User: The target is the TipAS antibiotic-recognition domain-containing protein from Clostridium.

Target sequence: MKGDEVFTLFDKLYIEAYKKEHGKEVEKIYKNNIYKEIYKNVSKYTKQDWQNLKERLNYIYEDMIVLMDRDPGSVSVQALVEELRKYYSDSFYKCDLIMFRALGRLYIEDKSFREKINHKKDGLAEFLSEAIEIYCDIHENRL

Starting minibinder: MTEEEKRVMGKLSDDAVEFIADVQGKSEDEIRDEALKVVREALEVGDESDAEGSLIYWMFQHLV

Backbone model:
């Protein structure tokens, strides 16, 4: 079994996007900091906290399904995308635009994520990924 | 389990296991076995830090 087969797709997508922005020498530092921050938050969570997080995410997905027939760049869809970014930022670590774009791509490129999301509604992962790309494009112009 | 595996697995809280088991309709032992497989595979090719990262990503996938 080759060594790179155990790295997650999330790590690969995030690291490549980050290298493009910030150079190779800071890649290792950012990877370690991200996992440490996620663990710092998640390690404090009770079973009830985990349930509340899942419920919050499920409500966002249910609302997104109602809006799937709309333009992914529409005001209503983009408001839900902002709620999704805040879900990750509140729960795990500050979800900047680089991270959020990587997560959106992960929805369609990681088989496990894609299957979980599309089980809720066929095409949801693709819709979310497109909506997140639009969100990130819009907000990059505000930096 | 090796001592290295025990240290990494210690980052998986009982609360997280109980939640994941409930959501998936599996026993807590089954969930711990799944997590341990992730940790073992990561330790074959990396160090404890790599295995911790893999375990944390595996946990994160349950909240996506």
């Amino acid at each position: 079994m080759k060594g790179d087969e155990v790295f997650t797709l999330f790590d690969k997508l995030y690291i490549e996007a980050y290298k493009k922005e910030h150079g190779k020498e800071v890649e290792k530092i950012y990877k370690n900091n991200i996992y440490k921050e996620i663990y710092k938050n998640v390690s404090k969570y009770t079973k009830q906290d985990w349930q509340n997080l899942k419920e919050r995410l499920n409500y966002i997905y249910e609302d997104m399904i109602v809006l799937m027939d709309r333009d992914p760049g529409s005001v209503s869809v983009q408001a839900l995308v902002e709620e999704l970014r805040k879900y990750y930022s509140d729960s795990f670590y500050k979800c900047d635009l680089i991270m959020f774009r990587a997560l959106g791509r992960l929805y369609i490129e990681d088989k496990s994520f894609r299957e979980k999301i599309n089980h809720k509604k066929d095409g949801l992962a693709e819709f979310l990924s497109e909506a997140i790309e639009i969100y990130c494009d819009i907000h990059e112009n505000r930096l | 389990m090796t001592e290295e595996e025990k240290r990494v697995m210690g980052k998986l809280s009982d609360d997280a296991v109980e939640f994941i088991a409930d959501v998936q309709g599996k026993s807590e032992d089954e969930i711990r076995d799944e997590a341990l497989k992730v940790v073992r595979e990561a330790l074959e090719v990396g160090d404890e830090s790599d295995a911790e990262g893999s375990l944390i990503y595996w946990m994160f996938q349950h909240l996506v």

Model: All the structures and binding effects here are computed estimates, which only experiments could confirm.

User: After Phe60Pro, how well does this binder bind?

Model: Less well than before, by prediction. Phe60, in the binder's fourth helix, rests against the target's Tyr88, Phe92 and Leu103. Proline meets the target's Tyr35 and Ile38 instead, and the binder shifts, losing the salt bridge from its Asp22 to target Lys47. Proline probably both underfills this hydrophobic site and disturbs the helix. The starting design remains the parent.

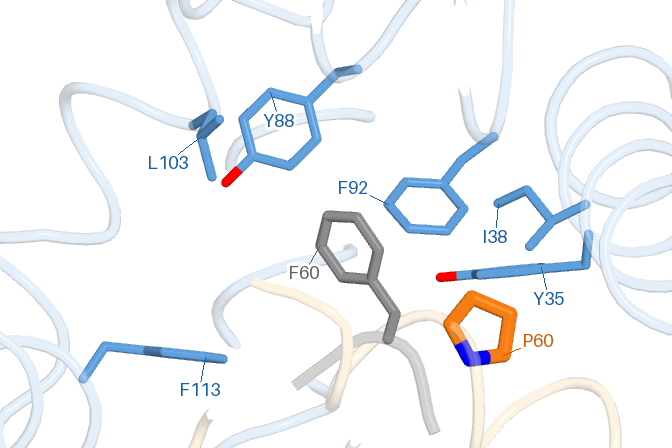
Phe60Pro, with the old side chain in gray, the new one in orange and target residues, including Tyr35, Ile38, Tyr88 and Phe92, in blue. Throughout, dashed lines are the polar contacts of just the one model drawn; the text follows the consensus of the predictions, so the two can differ.

User: What is your verdict on Glu18Pro + Phe60Ile: a help, a hindrance, or neither?

Model: A large predicted hindrance. The parent's Glu18, in the second helix, lies against target Lys47, and Phe60 occupies its hydrophobic site. The mutant has no reliable placement on the target, so its contacts are unknown. A helix-breaking proline or the missing ring could be responsible, and neither swap is kept.

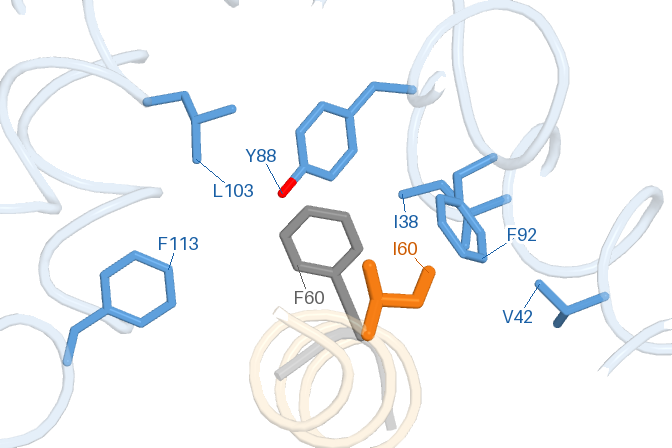
Phe60Ile beside the target's Ile38, Tyr88, Phe92 and Leu103.

User: Tell me whether Phe19Leu leaves the binder binding better or worse than the parent.

Model: Far worse, the prediction says. Phe19 extends from the binder's second helix onto the target's Trp50, Gln51 and Lys54. With leucine, no convincing complex emerges. Being hydrophobic seems insufficient here, perhaps because a broad, flat ring fits against tryptophan better than a branched chain does.

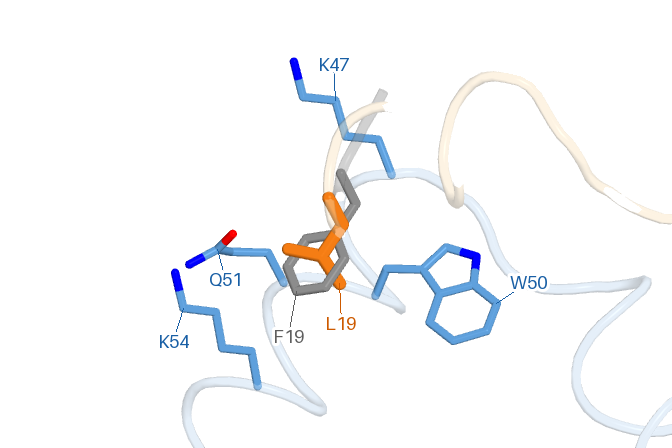
Phe19Leu near the target's Trp50, Gln51 and Lys54.

User: Does Phe19Tyr + Leu63Lys reduce binding to the target?

Model: Yes, predicted binding falls sharply. Leu63, late in the binder's fourth helix, nestles among the target's Trp50, Leu53 and Phe92, so both swapped positions border the same tryptophan. The mutant's binding mode is unresolved. Burying lysine's charge there would plausibly be costly, but that cannot be separated from the tyrosine's added hydroxyl.

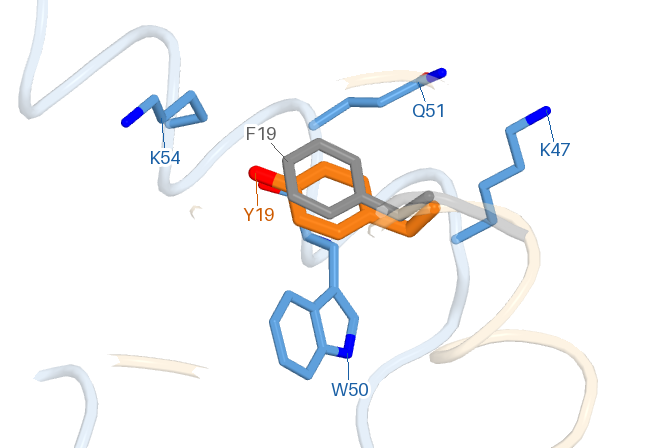
Phe19Tyr, with the mutant overlaid on the parent's pose, near the target's Trp50, Gln51 and Lys54.

User: Does Phe19Gln strengthen or weaken the complex?

Model: It weakens the modelled complex greatly. The ring's contacts with target Trp50, Gln51 and Lys54 give way to no dependable arrangement at all. A flexible polar amide is presumably a poor substitute for an aromatic face, so the parent keeps Phe19.

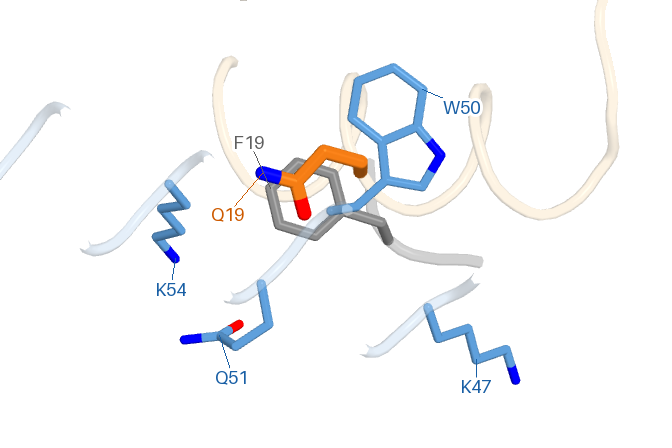
Phe19Gln alongside the target's Lys47, Trp50, Gln51 and Lys54.

User: How well does the binder bind after Gln61Ser?

Model: Probably better than before. Gln61, in the fourth helix, touches target Phe113, and its backbone hydrogen-bonds to target Lys116. Serine keeps the Phe113 contact without that bond, while binder Asp50 gains a salt bridge to target Lys31. A smaller side chain may let the helix settle differently, though the local contacts don't explain the gain. This mutant becomes the parent.

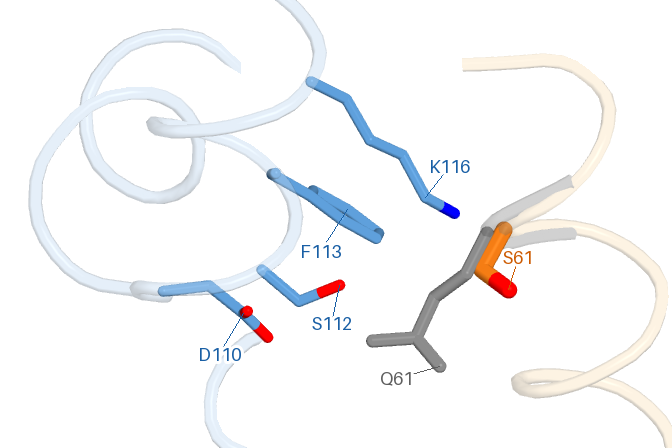
Gln61Ser near the target's Asp110, Phe113 and Lys116.

User: Is Tyr57Phe + Leu63Lys a help, a hindrance, or neither?

Model: A major hindrance in the prediction. The parent's Tyr57, in the fourth helix, contacts the target's Thr8, Phe10, Tyr35 and Phe113 and hydrogen-bonds to Asp110. Phenylalanine lacks the hydroxyl for that bond, and in the repositioned binder it meets target Lys31 and Ile34. Lys63 makes no lasting contact in place of leucine's hydrophobic ones. Either swap could drive the loss, and both are dropped.

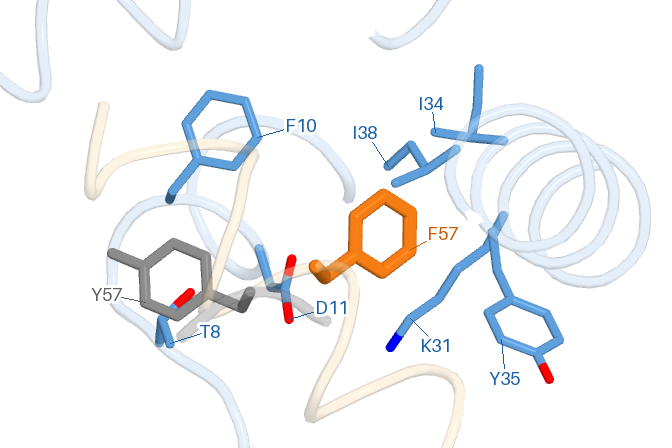
Tyr57Phe among the target's Thr8, Phe10, Lys31, Ile34 and Tyr35.

User: Does Lys11Val leave binding better or worse than the parent's?

Model: Worse, as computed. Lys11, in the binder's first helix, lies along target Tyr39, and valine touches it too. Elsewhere, binder Met59 gains contact with target Trp50, while binder Tyr57 loses target Tyr35. A long, positively charged side chain may suit the aromatic ring better than a short, branched one. Lys11 stays.

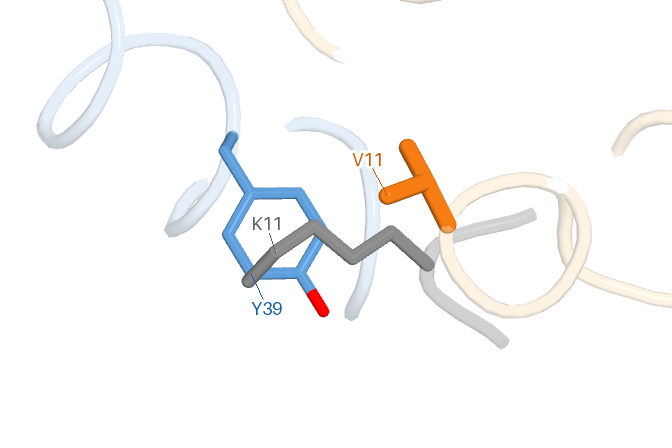
Lys11Val next to the target's Tyr39.

User: Does Lys11Arg + Val45Asp reduce binding?

Model: No, predicted binding holds. Arginine keeps the Tyr39 contact, consistent with a preference for length and positive charge. In the binder's third helix, Val45 touches target Glu5 and Val6, whereas aspartate only grazes target Asp4. Binder Ser61 gains a hydrogen bond to target Lys116, but the Asp50 bridge to target Lys31 disappears. Gains and losses may cancel, and the parent is unchanged.

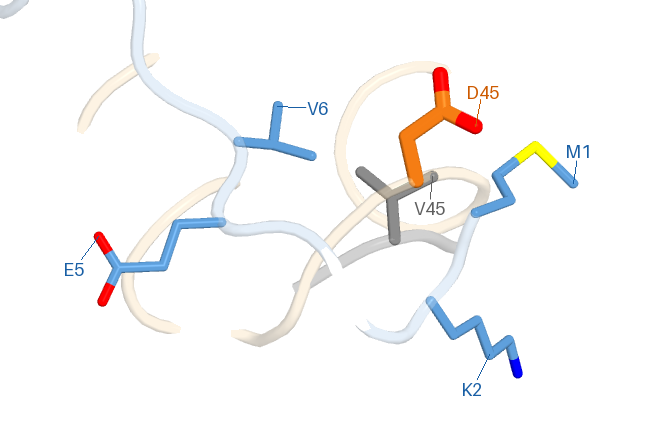
Val45Asp near the target's Met1, Lys2, Glu5 and Val6.

User: Does Asp15Ala + Glu41Thr strengthen or weaken the complex?

Model: It strengthens the predicted complex. Asp15, in the second helix, contacts target Thr46 and Lys47 and hydrogen-bonds to the Lys47 backbone; alanine retains only Thr46. Position 41, in the third helix, has no consistent target contact as either residue. Alanine might favor the helix or avoid a partly buried charge, but the contacts don't account for the improvement, and neither swap can be credited alone. Both enter the parent.

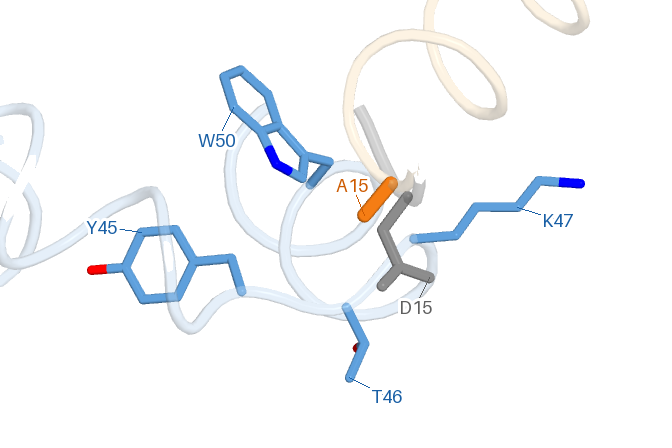
Asp15Ala beside the target's Tyr45, Thr46, Lys47 and Trp50.

User: After Ala15Lys + Ala16Val, how well does it bind?

Model: Probably far less well. These neighboring binder alanines sit against target Thr46 and Trp50, respectively, and the mutant cannot be placed with confidence. Larger side chains may crowd this close approach, or lysine may be repelled by target Lys47. The parent keeps both alanines.

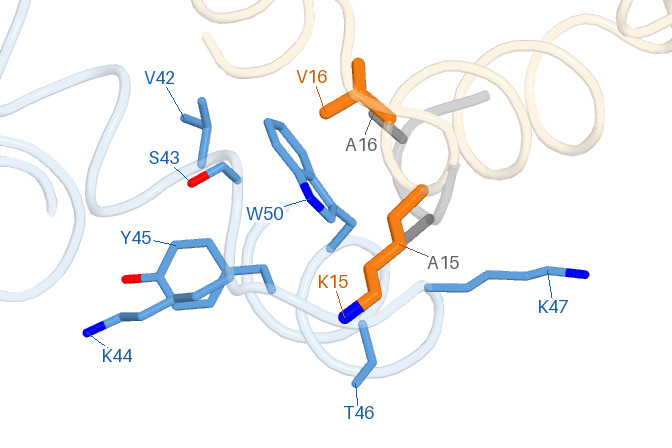
Ala15Lys + Ala16Val near the target's Tyr45, Thr46, Lys47 and Trp50.

User: What about Leu63Arg: help, hindrance, or neither?

Model: A severe hindrance, by prediction. Leu63 fits among the target's Trp50, Leu53, Lys54 and Phe92. Arginine finds no stable partner, and the binder moves so that its Phe19 takes up contact with target Leu53 and Phe92. This single swap suggests that the hydrophobic site rejects a charge, which would also fit the mutants containing Leu63Lys.

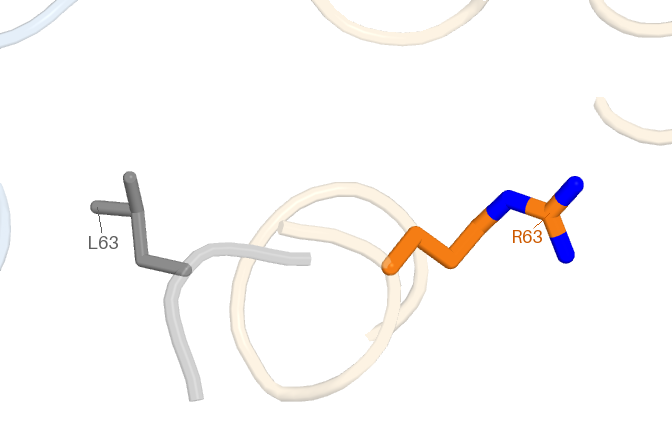
Leu63Arg, with the parent overlaid on the new pose and no target residue near enough to show.

User: Tell me whether Glu18Lys + Leu63Glu binds better or worse than the parent.

Model: It is expected to bind much worse. Binder Glu18 normally adjoins target Lys47, so lysine would bring like charges together, while glutamate would put a charge into Leu63's hydrophobic site. With no trustworthy structure for the mutant, both explanations remain conjecture. Neither swap carries forward.

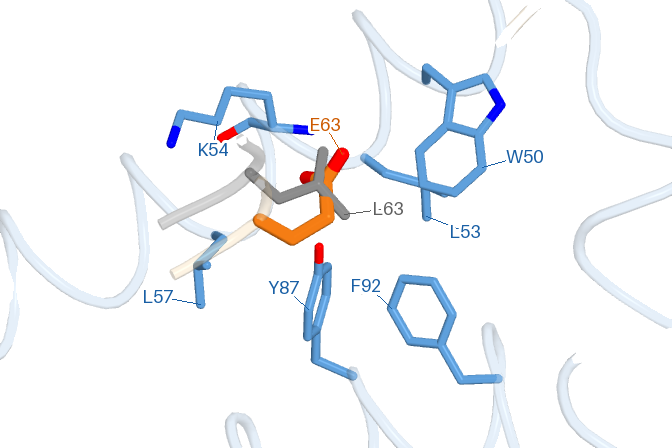
Leu63Glu near the target's Trp50, Leu53, Lys54 and Phe92.

User: Does Tyr57Lys reduce binding to the target?

Model: No, it increases predicted binding. In this parent, Tyr57 contacts the target's Tyr35, Leu106 and Phe113 and hydrogen-bonds to Asp110. Lysine forms a salt bridge with Asp110 instead, while lying against target Leu9 and Phe113. Binder Glu52 and Leu55 also gain contact with target Tyr39. Lysine seems to suit this mixed site, offering a hydrocarbon stem to the nonpolar residues and a positive tip to the acid. This is the new parent.

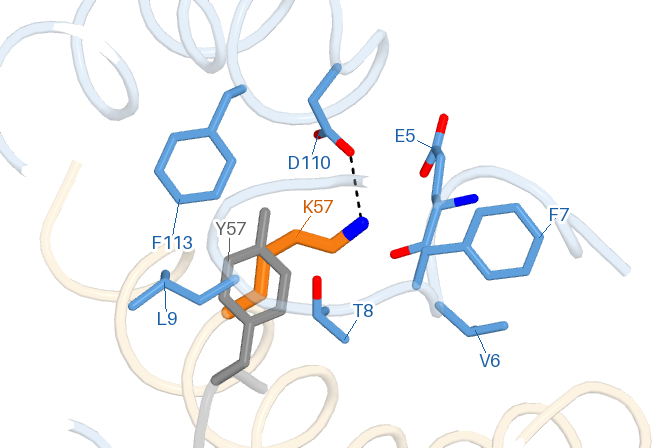
Tyr57Lys among the target's Thr8, Leu9, Asp110 and Phe113.

User: Does Phe19Tyr + Phe60Glu strengthen or weaken the complex?

Model: It weakens it in the model. Tyr19 preserves the ring's contacts with target Trp50, Gln51 and Lys54. Phe60 in this parent is surrounded by the target's Leu9, Ile38, Tyr88, Phe92 and Phe113, whereas glutamate merely brushes Tyr88 and Phe113. That lost packing is the likelier cause, although the tyrosine is never tested alone. The parent stands.

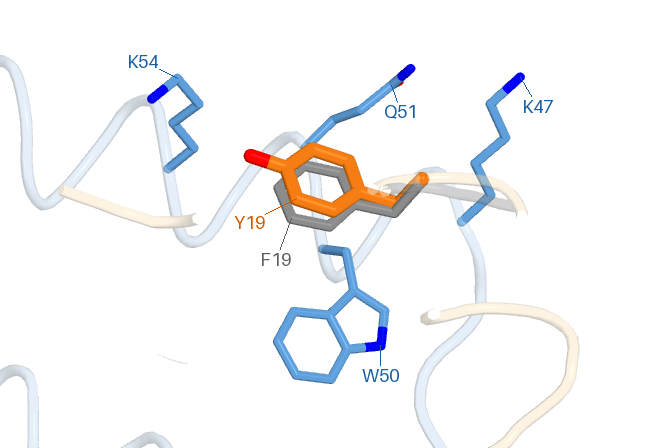
Phe19Tyr against the target's Trp50, Gln51 and Lys54.

User: After Thr41Ser + Phe60Tyr, how well does the binder bind?

Model: Probably much less well than before. Binder Thr41 now touches target Val6, a contact that serine loses. Tyr60 keeps target Ile38 and Phe92 but gives up Leu9, Tyr88 and Phe113, and binder Glu52 parts from target Tyr39. The hydroxyl may be hard to accommodate in this nonpolar site, though the serine could contribute. Both swaps are discarded.

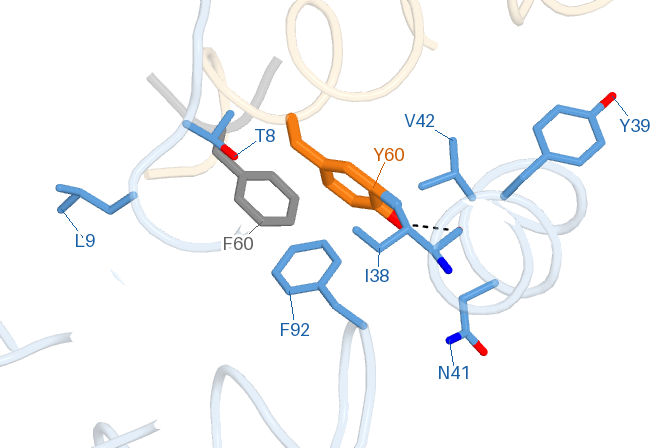
Phe60Tyr near the target's Leu9, Ile38, Val42 and Phe92.

User: Your verdict on Leu63Trp: a help, a hindrance, or neither?

Model: A large computed hindrance. Tryptophan keeps leucine's contacts with target Trp50, Leu53, Lys54 and Phe92, and adds a hydrogen bond to the Trp50 backbone. However, binder Val23, Ser49 and Asp50 lose their links to target Lys54, Asn32 and Lys31, respectively. The bulky ring may fit locally only by unseating other parts of the binder. Leu63 stays.

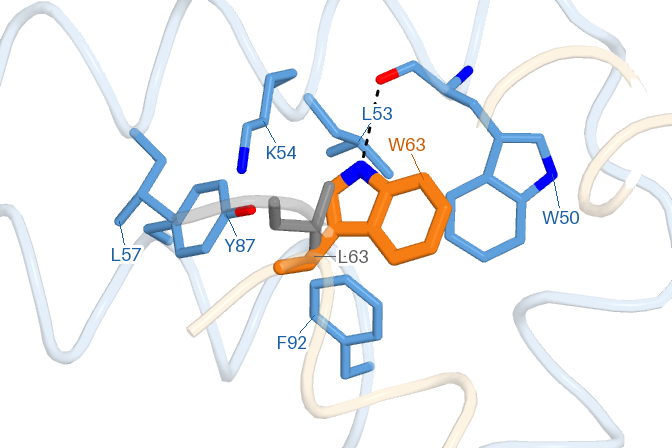
Leu63Trp among the target's Trp50, Leu53, Lys54 and Phe92.

User: Does Lys37Leu leave binding better or worse than the parent's?

Model: Neither; predicted binding looks about equal. Position 37, in the binder's third helix, makes no persistent target contact as lysine or leucine, which probably explains the indifference. The parent keeps its lysine.

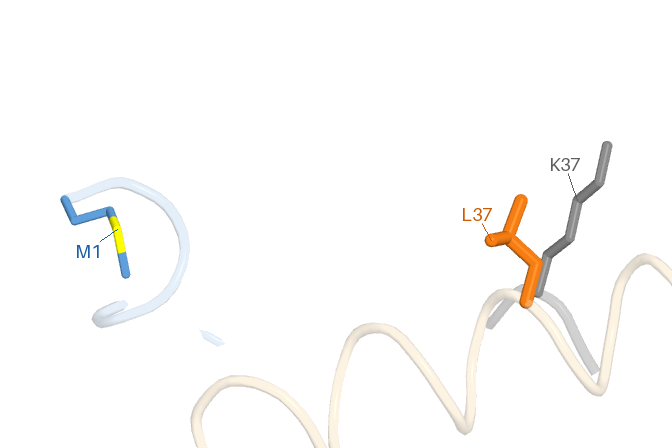
Lys37Leu with the target's Met1.

User: Which design comes out best overall?

Model: The one carrying Asp15Ala + Glu41Thr + Tyr57Lys + Gln61Ser. It is predicted to bind far better than the starting design, with a confidently modelled interface.

Final sequence: MTEEEKRVMGKLSDAAVEFIADVQGKSEDEIRDEALKVVRTALEVGDESDAEGSLIKWMFSHLV

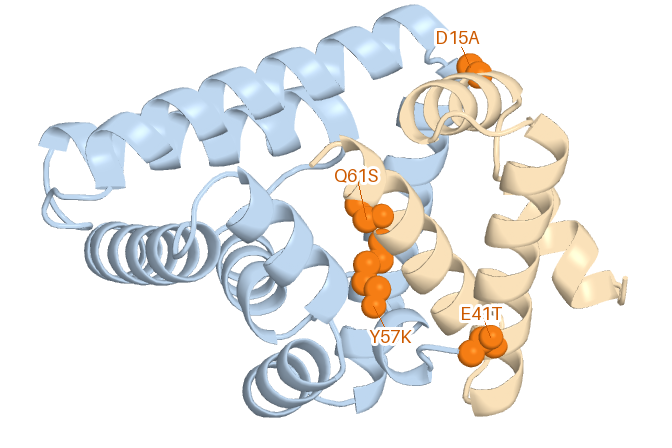
The whole final complex, with the target in pale blue, the binder in pale orange and side chains that differ from the start as orange spheres.

User: What does this target want from a binder?

Model: The predictions favor well-fitted hydrophobic side chains on the second and fourth helices. Binder position 19 wants an aromatic ring against target Trp50, with phenylalanine the best supported. Position 60 favors phenylalanine among the target's Leu9, Ile38, Tyr88, Phe92 and Phe113. Position 63 favors leucine beside target Trp50, Leu53 and Phe92, where size seems to matter as well as hydrophobicity.

Around that core, they favor lysine at binder position 57 to pair with target Asp110, a small serine at 61, and a long, positive side chain at 11 along target Tyr39. Alanines at 15 and 16 and threonine at 41 belong to the best design, although their separate contributions are unknown.

They argue against proline in the contacting helices, leucine or glutamine at 19, polar groups at 60, charge or extra bulk at 63, and enlarging 15 and 16 together. An extra hydrogen bond appears to be worth little if the side chain making it disturbs the rest of the fit.